# Tuning an antibody Fv against HPr

The target was the phosphocarrier protein HPr from Bacillota.

Target sequence: MTSKKYVIKNTIGLHARPAALFVKKAAEFESKIKVVKDDKEADAKSIISIMALGAVKGAEIVINANGDDSESAVEALVELLDSFAE

Starting Fv, with heavy and light chains each numbered sequentially: VH: QVQLVQSGAEVKKPGASVKVSCKASGYTFTDYAIHWVRQAPGQGLEWVGWIDPKEGKTFYAQKFRGRVTMTRDTSISTAYMELSRLRSDDTAVYYCARPPIFEEPFALGYWGRGTLVTVSS VL: QAVLTQPPSVSGAPGQRVTISCTGSSSNNFAKYDVHWYQQLPGTAPKLLIYGNNERPSGVPDRFSGSKSGTSASLAITGLQAEDEADYYCQSFDYSTLSAVFGGGTQLTVL

All structures and binding outcomes here were computed predictions, and none was tested by experiment.

## Light CDR3 and heavy CDR2

The first variant carried light Y95A. The tyrosine had rested against His15, Gly54 and Val56 of HPr, donating a hydrogen bond to the backbone of that glycine. The change was predicted to be beneficial, and the variant became the template, the design on which further changes were made. Alanine only grazed HPr His15, but light Phe93 and Leu98 now settled against the histidine, while heavy Glu55 left the vicinity of HPr Asp43 and hydrogen-bonded to HPr Ser46. The bulky ring may have kept its neighbours from seating well.

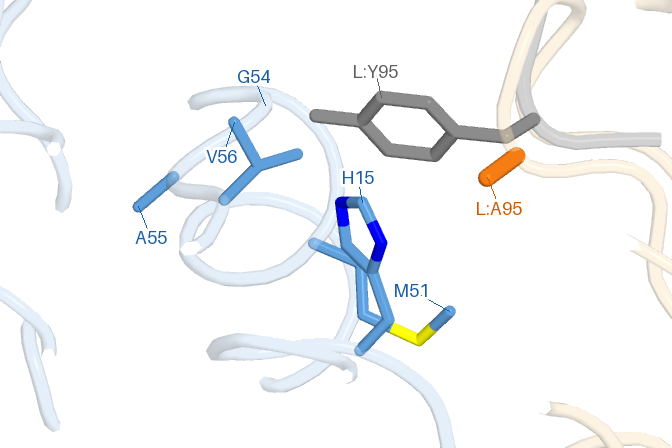
Light Y95A, with the old side chain in gray, the new one in orange, and HPr His15, Met51, Gly54, Ala55 and Val56 in blue. Dashes in these pictures mark polar contacts in a single prediction; a bond that most other predictions lack is treated as absent in the text.

The next variant combined heavy E55D, light A95G and light L98Q. In the template, heavy Glu55 bonded to HPr Ser46, light Ala95 brushed HPr His15, and light Leu98 lay against HPr His15 and Ala52. Together the changes were expected to enhance affinity, and all three were carried forward. Aspartate kept the serine bond and glycine remained marginal. Glutamine gave up the histidine but stayed against HPr Ala52, adding a hydrogen bond to its backbone. That bond, which a leucine side chain cannot make, plausibly helped, although this variant alone could not apportion the credit.

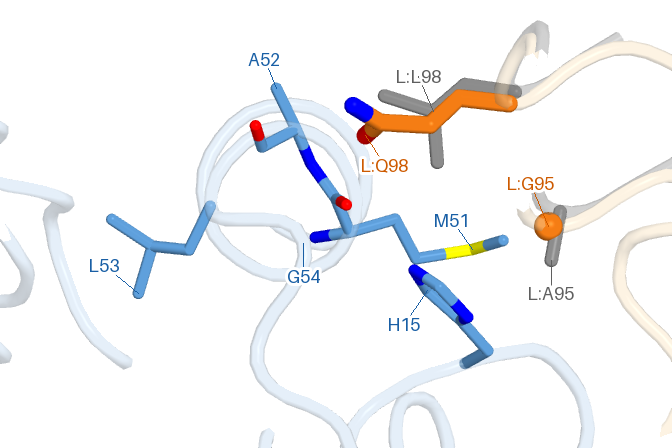
Light L98Q and A95G beside HPr His15, Met51, Ala52, Leu53 and Gly54.

Heavy D52I replaced an aspartate that leaned on HPr Ile48. It was predicted to be harmful and was set aside. The isoleucine reached both Ile47 and Ile48 of HPr, and heavy Pro105 also met HPr Ile47, but heavy Phe102 lost HPr Val23. A branched hydrophobic residue may have suited the local patch while shifting the fit of the adjacent loop.

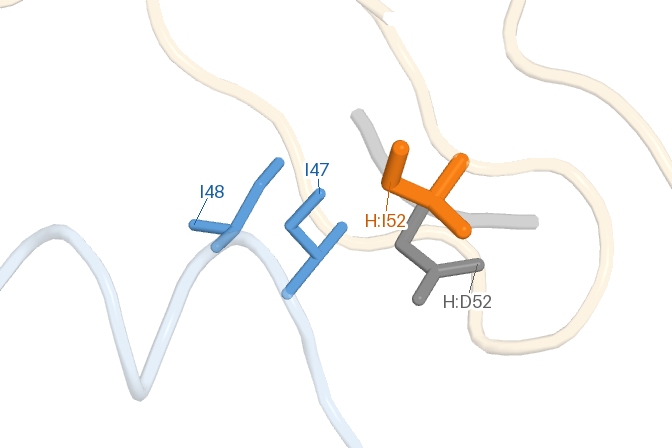
Heavy D52I next to HPr Ile47 and Ile48.

## Heavy CDR3 and the basic residues of HPr

Heavy Glu103 formed a salt bridge with HPr Lys24, and E103W put a large aromatic in its place. This was expected to reduce affinity, so the glutamate stayed. Tryptophan lay against HPr Arg17 instead, and heavy Phe102 traded HPr Ala20 and Val23 for Leu21. The lost charge pair and the disturbed phenylalanine could both have contributed.

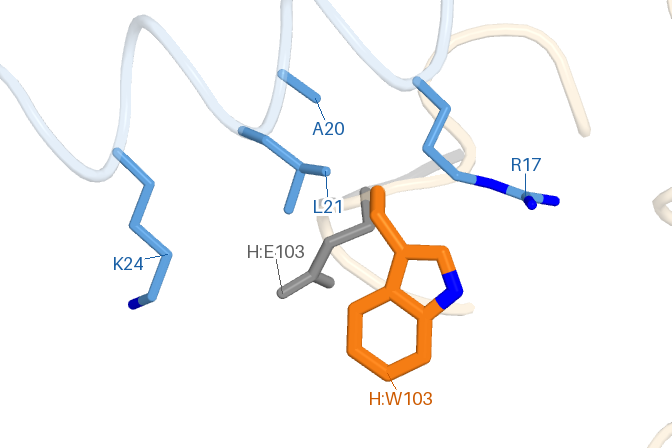
Heavy E103W with HPr Arg17, Ala20, Leu21 and Lys24.

One position along, heavy E104R reversed the charge of a residue paired with HPr Arg17. The reversal was predicted to be neutral, and the template was unchanged. The new arginine lay alongside the target's, bringing like charges together. Arginines can stack despite their charge, so this contact may have offset the lost salt bridge, or the bridge may have been worth little to begin with.

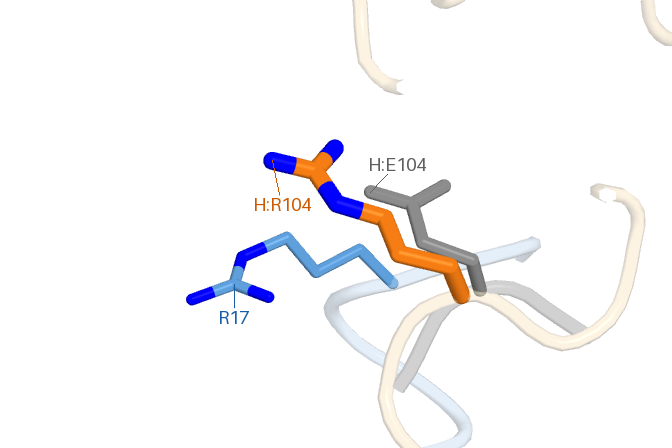
Heavy E104R and HPr Arg17.

## Heavy CDR2 around HPr Ser46 and Ala52

Heavy F59Y added a hydroxyl to a ring that touched HPr Ala52. It was predicted to be harmless but offered no gain and was not adopted. Tyrosine made only glancing contact with HPr Ile48 and Ala52, suggesting that close packing here mattered little.

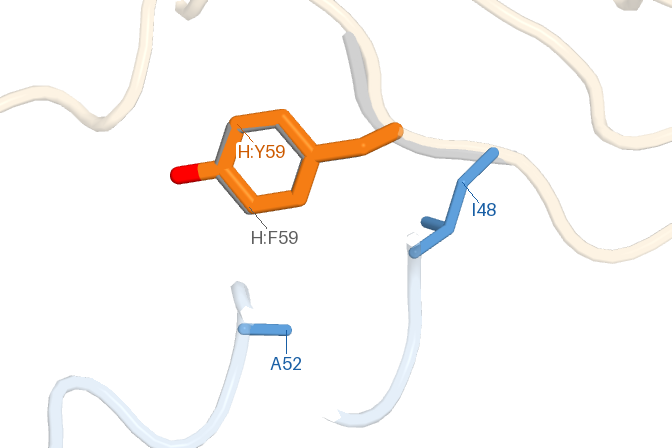
Heavy F59Y near HPr Ile48 and Ala52.

Heavy D55E restored the starting glutamate where aspartate had hydrogen-bonded to HPr Ser46. The reversion was predicted to be deleterious, and aspartate was retained. Glutamate lost the bond and approached the negative charge of HPr Asp43. It had reached the serine in an earlier template, so the bond was possible, but the shorter aspartate probably held it more reliably while staying clear of the repulsion.

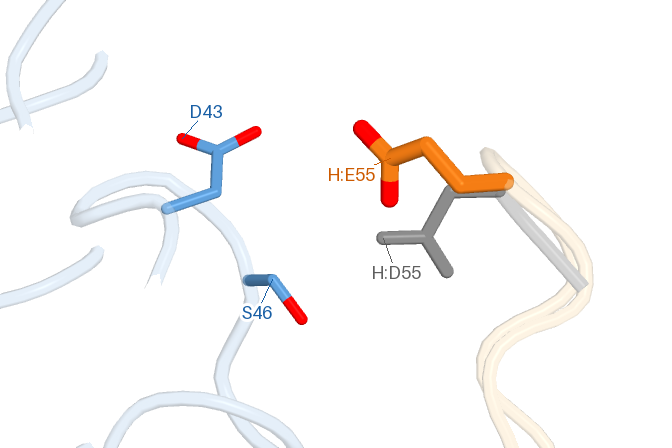
Heavy D55E with HPr Asp43 and Ser46.

## Around HPr Ala16 and Met51

Heavy Pro105 sat against HPr Ala16 and Ala20, and P105T exchanged it for threonine. Affinity was expected to be reduced, so proline remained. Threonine only skimmed those alanines and HPr Ile47. Proline's compact nonpolar ring probably fitted the small methyl groups on this helix better, and its restricted backbone may also have steadied the loop.

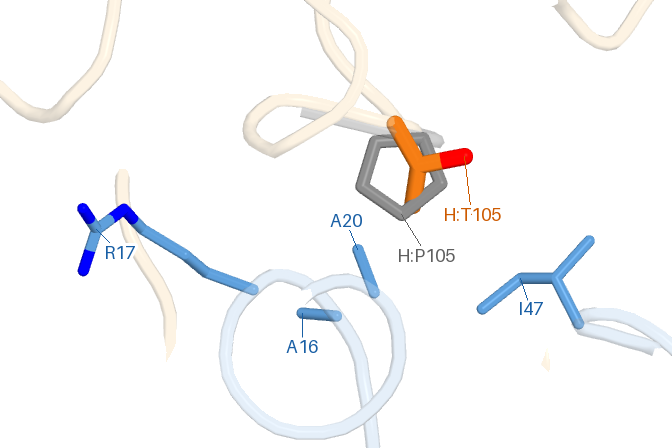
Heavy P105T facing HPr Ala16, Arg17, Ala20 and Ile47.

Light F93L removed an aromatic ring that contacted HPr His15 and Met51. The change was predicted to be neutral and was not kept. Leucine held on to HPr Met51 and touched Ala16 in place of His15, while light Tyr33 lost its hydrogen bond to that histidine. A smaller hydrophobic side chain apparently sufficed to cover the methionine.

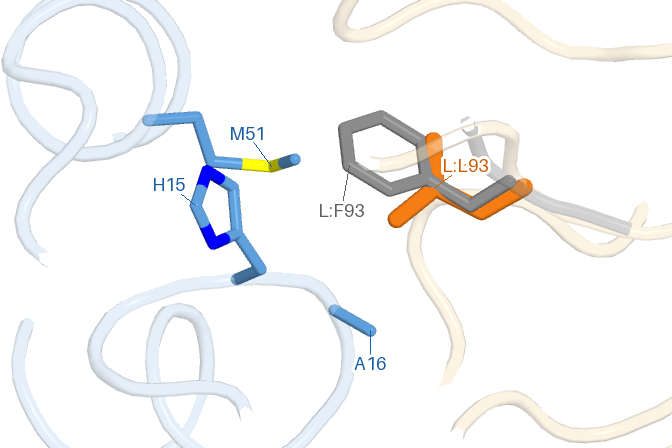
Light F93L among HPr His15, Ala16 and Met51.

## Beside HPr Asp43 and Ser46

Heavy D55L swapped the aspartate bonded to HPr Ser46 for a nonpolar residue of similar shape. This variant was predicted to be harmful, leaving the template as it was. Leucine rested on HPr Asp43 and Ser46, and heavy Asp52 picked up a hydrogen bond to the serine. That replacement bond did not make up the difference, perhaps because leucine covered polar groups without offering them a partner.

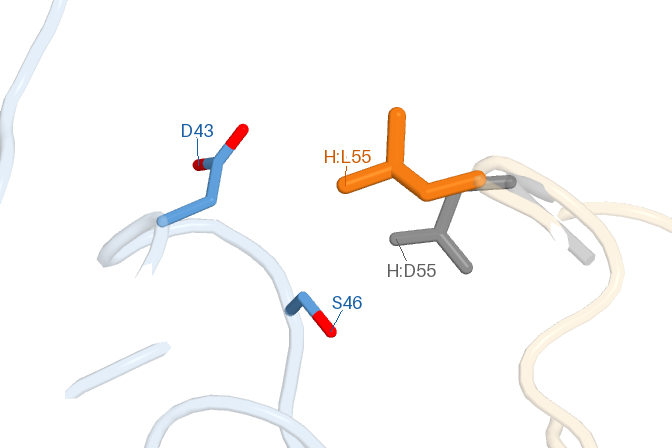
Heavy D55L alongside HPr Asp43 and Ser46.

## Light CDR1 and the other contact loops

Light Lys32 lay across HPr Thr11 and Ile12, and K32Y replaced it with tyrosine. The change was predicted to be helpful and entered the template. Tyrosine touched the same two residues, so the contacts alone did not explain the gain. A better-fitting surface and the removal of a positive charge were both possible reasons.

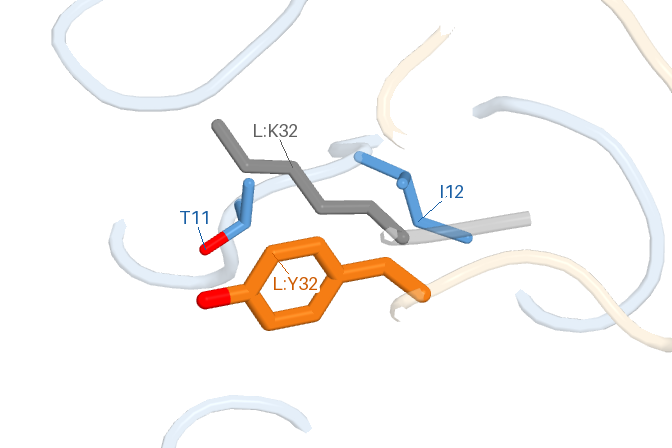
Light K32Y at HPr Thr11 and Ile12.

Heavy F59R, heavy E104N and light F93W were then made together. In this template heavy Phe59 just brushed HPr Ile48, heavy Glu104 paired with HPr Arg17, and light Phe93 contacted HPr His15 and Met51. The combination was expected to reduce affinity greatly and was discarded. Arginine stayed peripheral, asparagine found no lasting partner, and tryptophan scarcely reached the methionine. Heavy Asp52 gained contacts with HPr Ser46 and the Ile47 backbone, but heavy Phe102, heavy Pro105 and light Tyr32 lost HPr Ala20, Ala16 and Thr11, respectively. Such scattered losses suggested that the Fv had shifted. An oversized tryptophan could have caused this, but no change was isolated.

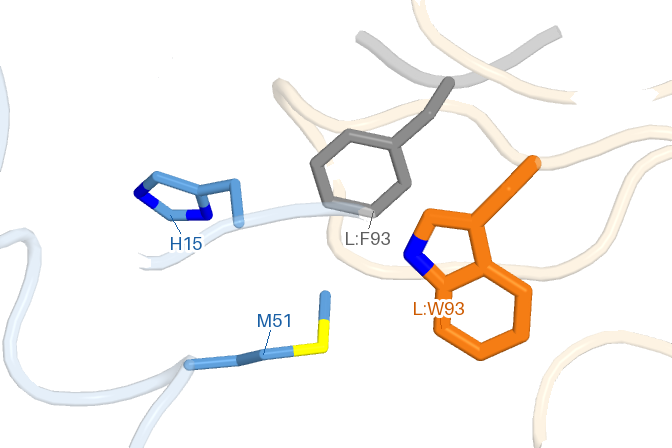
Light F93W with HPr His15 and Met51.

Light Y32Q put glutamine in place of the tyrosine resting on HPr Thr11 and Ile12. Affinity was expected to stay about the same, and the template kept tyrosine. Glutamine preserved both contacts. An aromatic ring therefore seemed unnecessary, and the earlier gain may have owed more to removing lysine's charge.

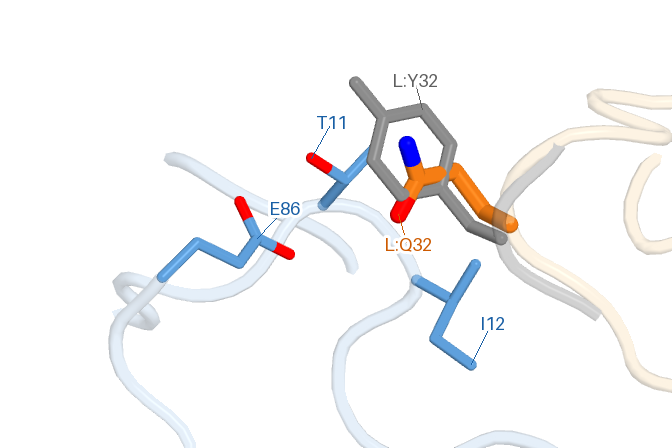
Light Y32Q near HPr Thr11, Ile12 and Glu86.

Heavy T58I altered a threonine with only a faint contact to HPr Ile48. It was predicted to be neutral and was not carried forward. Isoleucine was just as marginal, probably too far toward the edge for its extra hydrophobic surface to count.

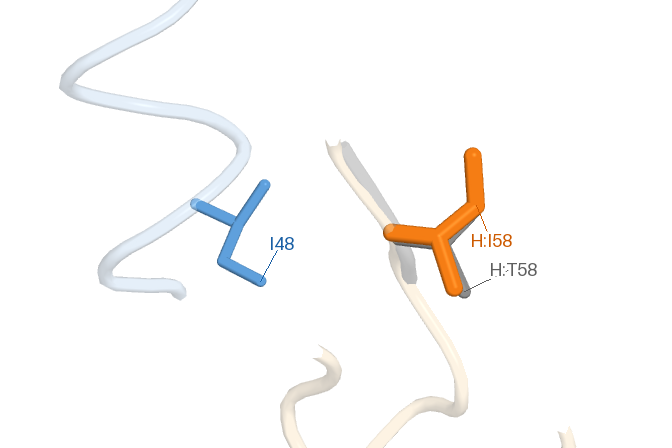
Heavy T58I beside HPr Ile48.

Another variant joined heavy D55A, light N29I and light F93Y. Beforehand, heavy Asp55 bonded to HPr Ser46, light Asn29 grazed HPr Thr11, and light Phe93 lay against HPr His15 and Met51. The set was predicted to be strongly deleterious, and none of it was kept. Neither alanine nor isoleucine made a stable contact with the target. Tyrosine retained the ring's contacts and hydrogen-bonded to HPr His15, but light Tyr33 lost its own bond to that residue. Losing the serine bond was a likely contributor, given the other results at heavy position 55, though the light changes could have shared the blame.

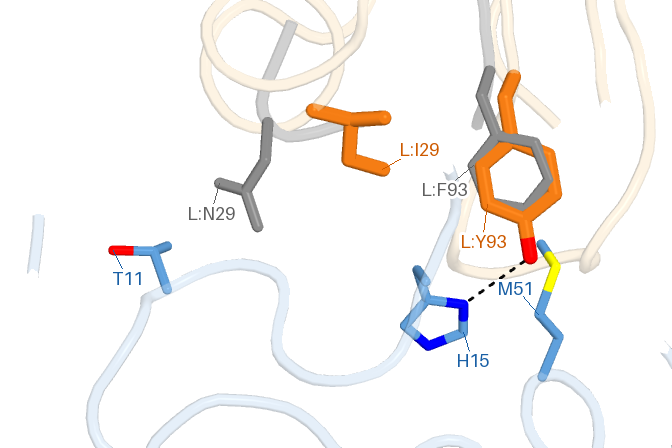
Light F93Y and N29I with HPr Thr11, His15 and Met51.

## The whole interface

The best design carried heavy E55D with light K32Y, Y95G and L98Q. Together these changes were expected to enhance affinity greatly over the start, and the interface was modelled with confidence.

Final sequence: VH: QVQLVQSGAEVKKPGASVKVSCKASGYTFTDYAIHWVRQAPGQGLEWVGWIDPKDGKTFYAQKFRGRVTMTRDTSISTAYMELSRLRSDDTAVYYCARPPIFEEPFALGYWGRGTLVTVSS VL: QAVLTQPPSVSGAPGQRVTISCTGSSSNNFAYYDVHWYQQLPGTAPKLLIYGNNERPSGVPDRFSGSKSGTSASLAITGLQAEDEADYYCQSFDGSTQSAVFGGGTQLTVL

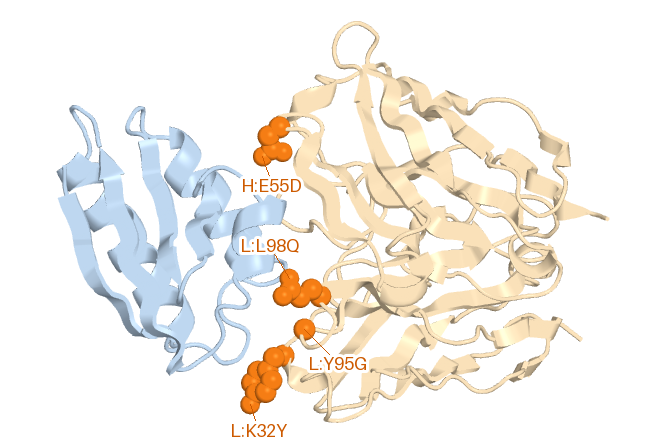
The final complex, with HPr in pale blue, the Fv in pale orange, and side chains that differ from the start as orange spheres.

The predictions favored hydrophobic cover for two helical patches of HPr. Heavy Phe102 and Pro105 lay along the target's Ala16, Ala20, Val23 and Lys24, while heavy Trp50, heavy Phe106 and light Phe93 covered its Ile47, Ile48 and Met51. Nearby, light Tyr33 engaged HPr Ile12 and His15, and light Asp34 paired with HPr Arg17. Of these binder residues, only heavy Pro105 and light Phe93 were varied: proline was preferred to threonine, and leucine served about as well as phenylalanine.

Among polar positions, the models favored aspartate at heavy 55 for HPr Ser46, glutamate at heavy 103 for HPr Lys24, and aspartate over isoleucine at heavy 52. They also favored a small residue at light 95 and an uncharged tyrosine or glutamine at light 32, while glutamine at light 98 was supported only in combination. Heavy 58, 59 and 104 tolerated the single changes tried. The predictions argued against a longer or nonpolar side chain at heavy 55, tryptophan at heavy 103 and tyrosine at light 95. Rings larger than phenylalanine at light 93 remained suspect, having appeared only in combinations predicted to be strongly harmful.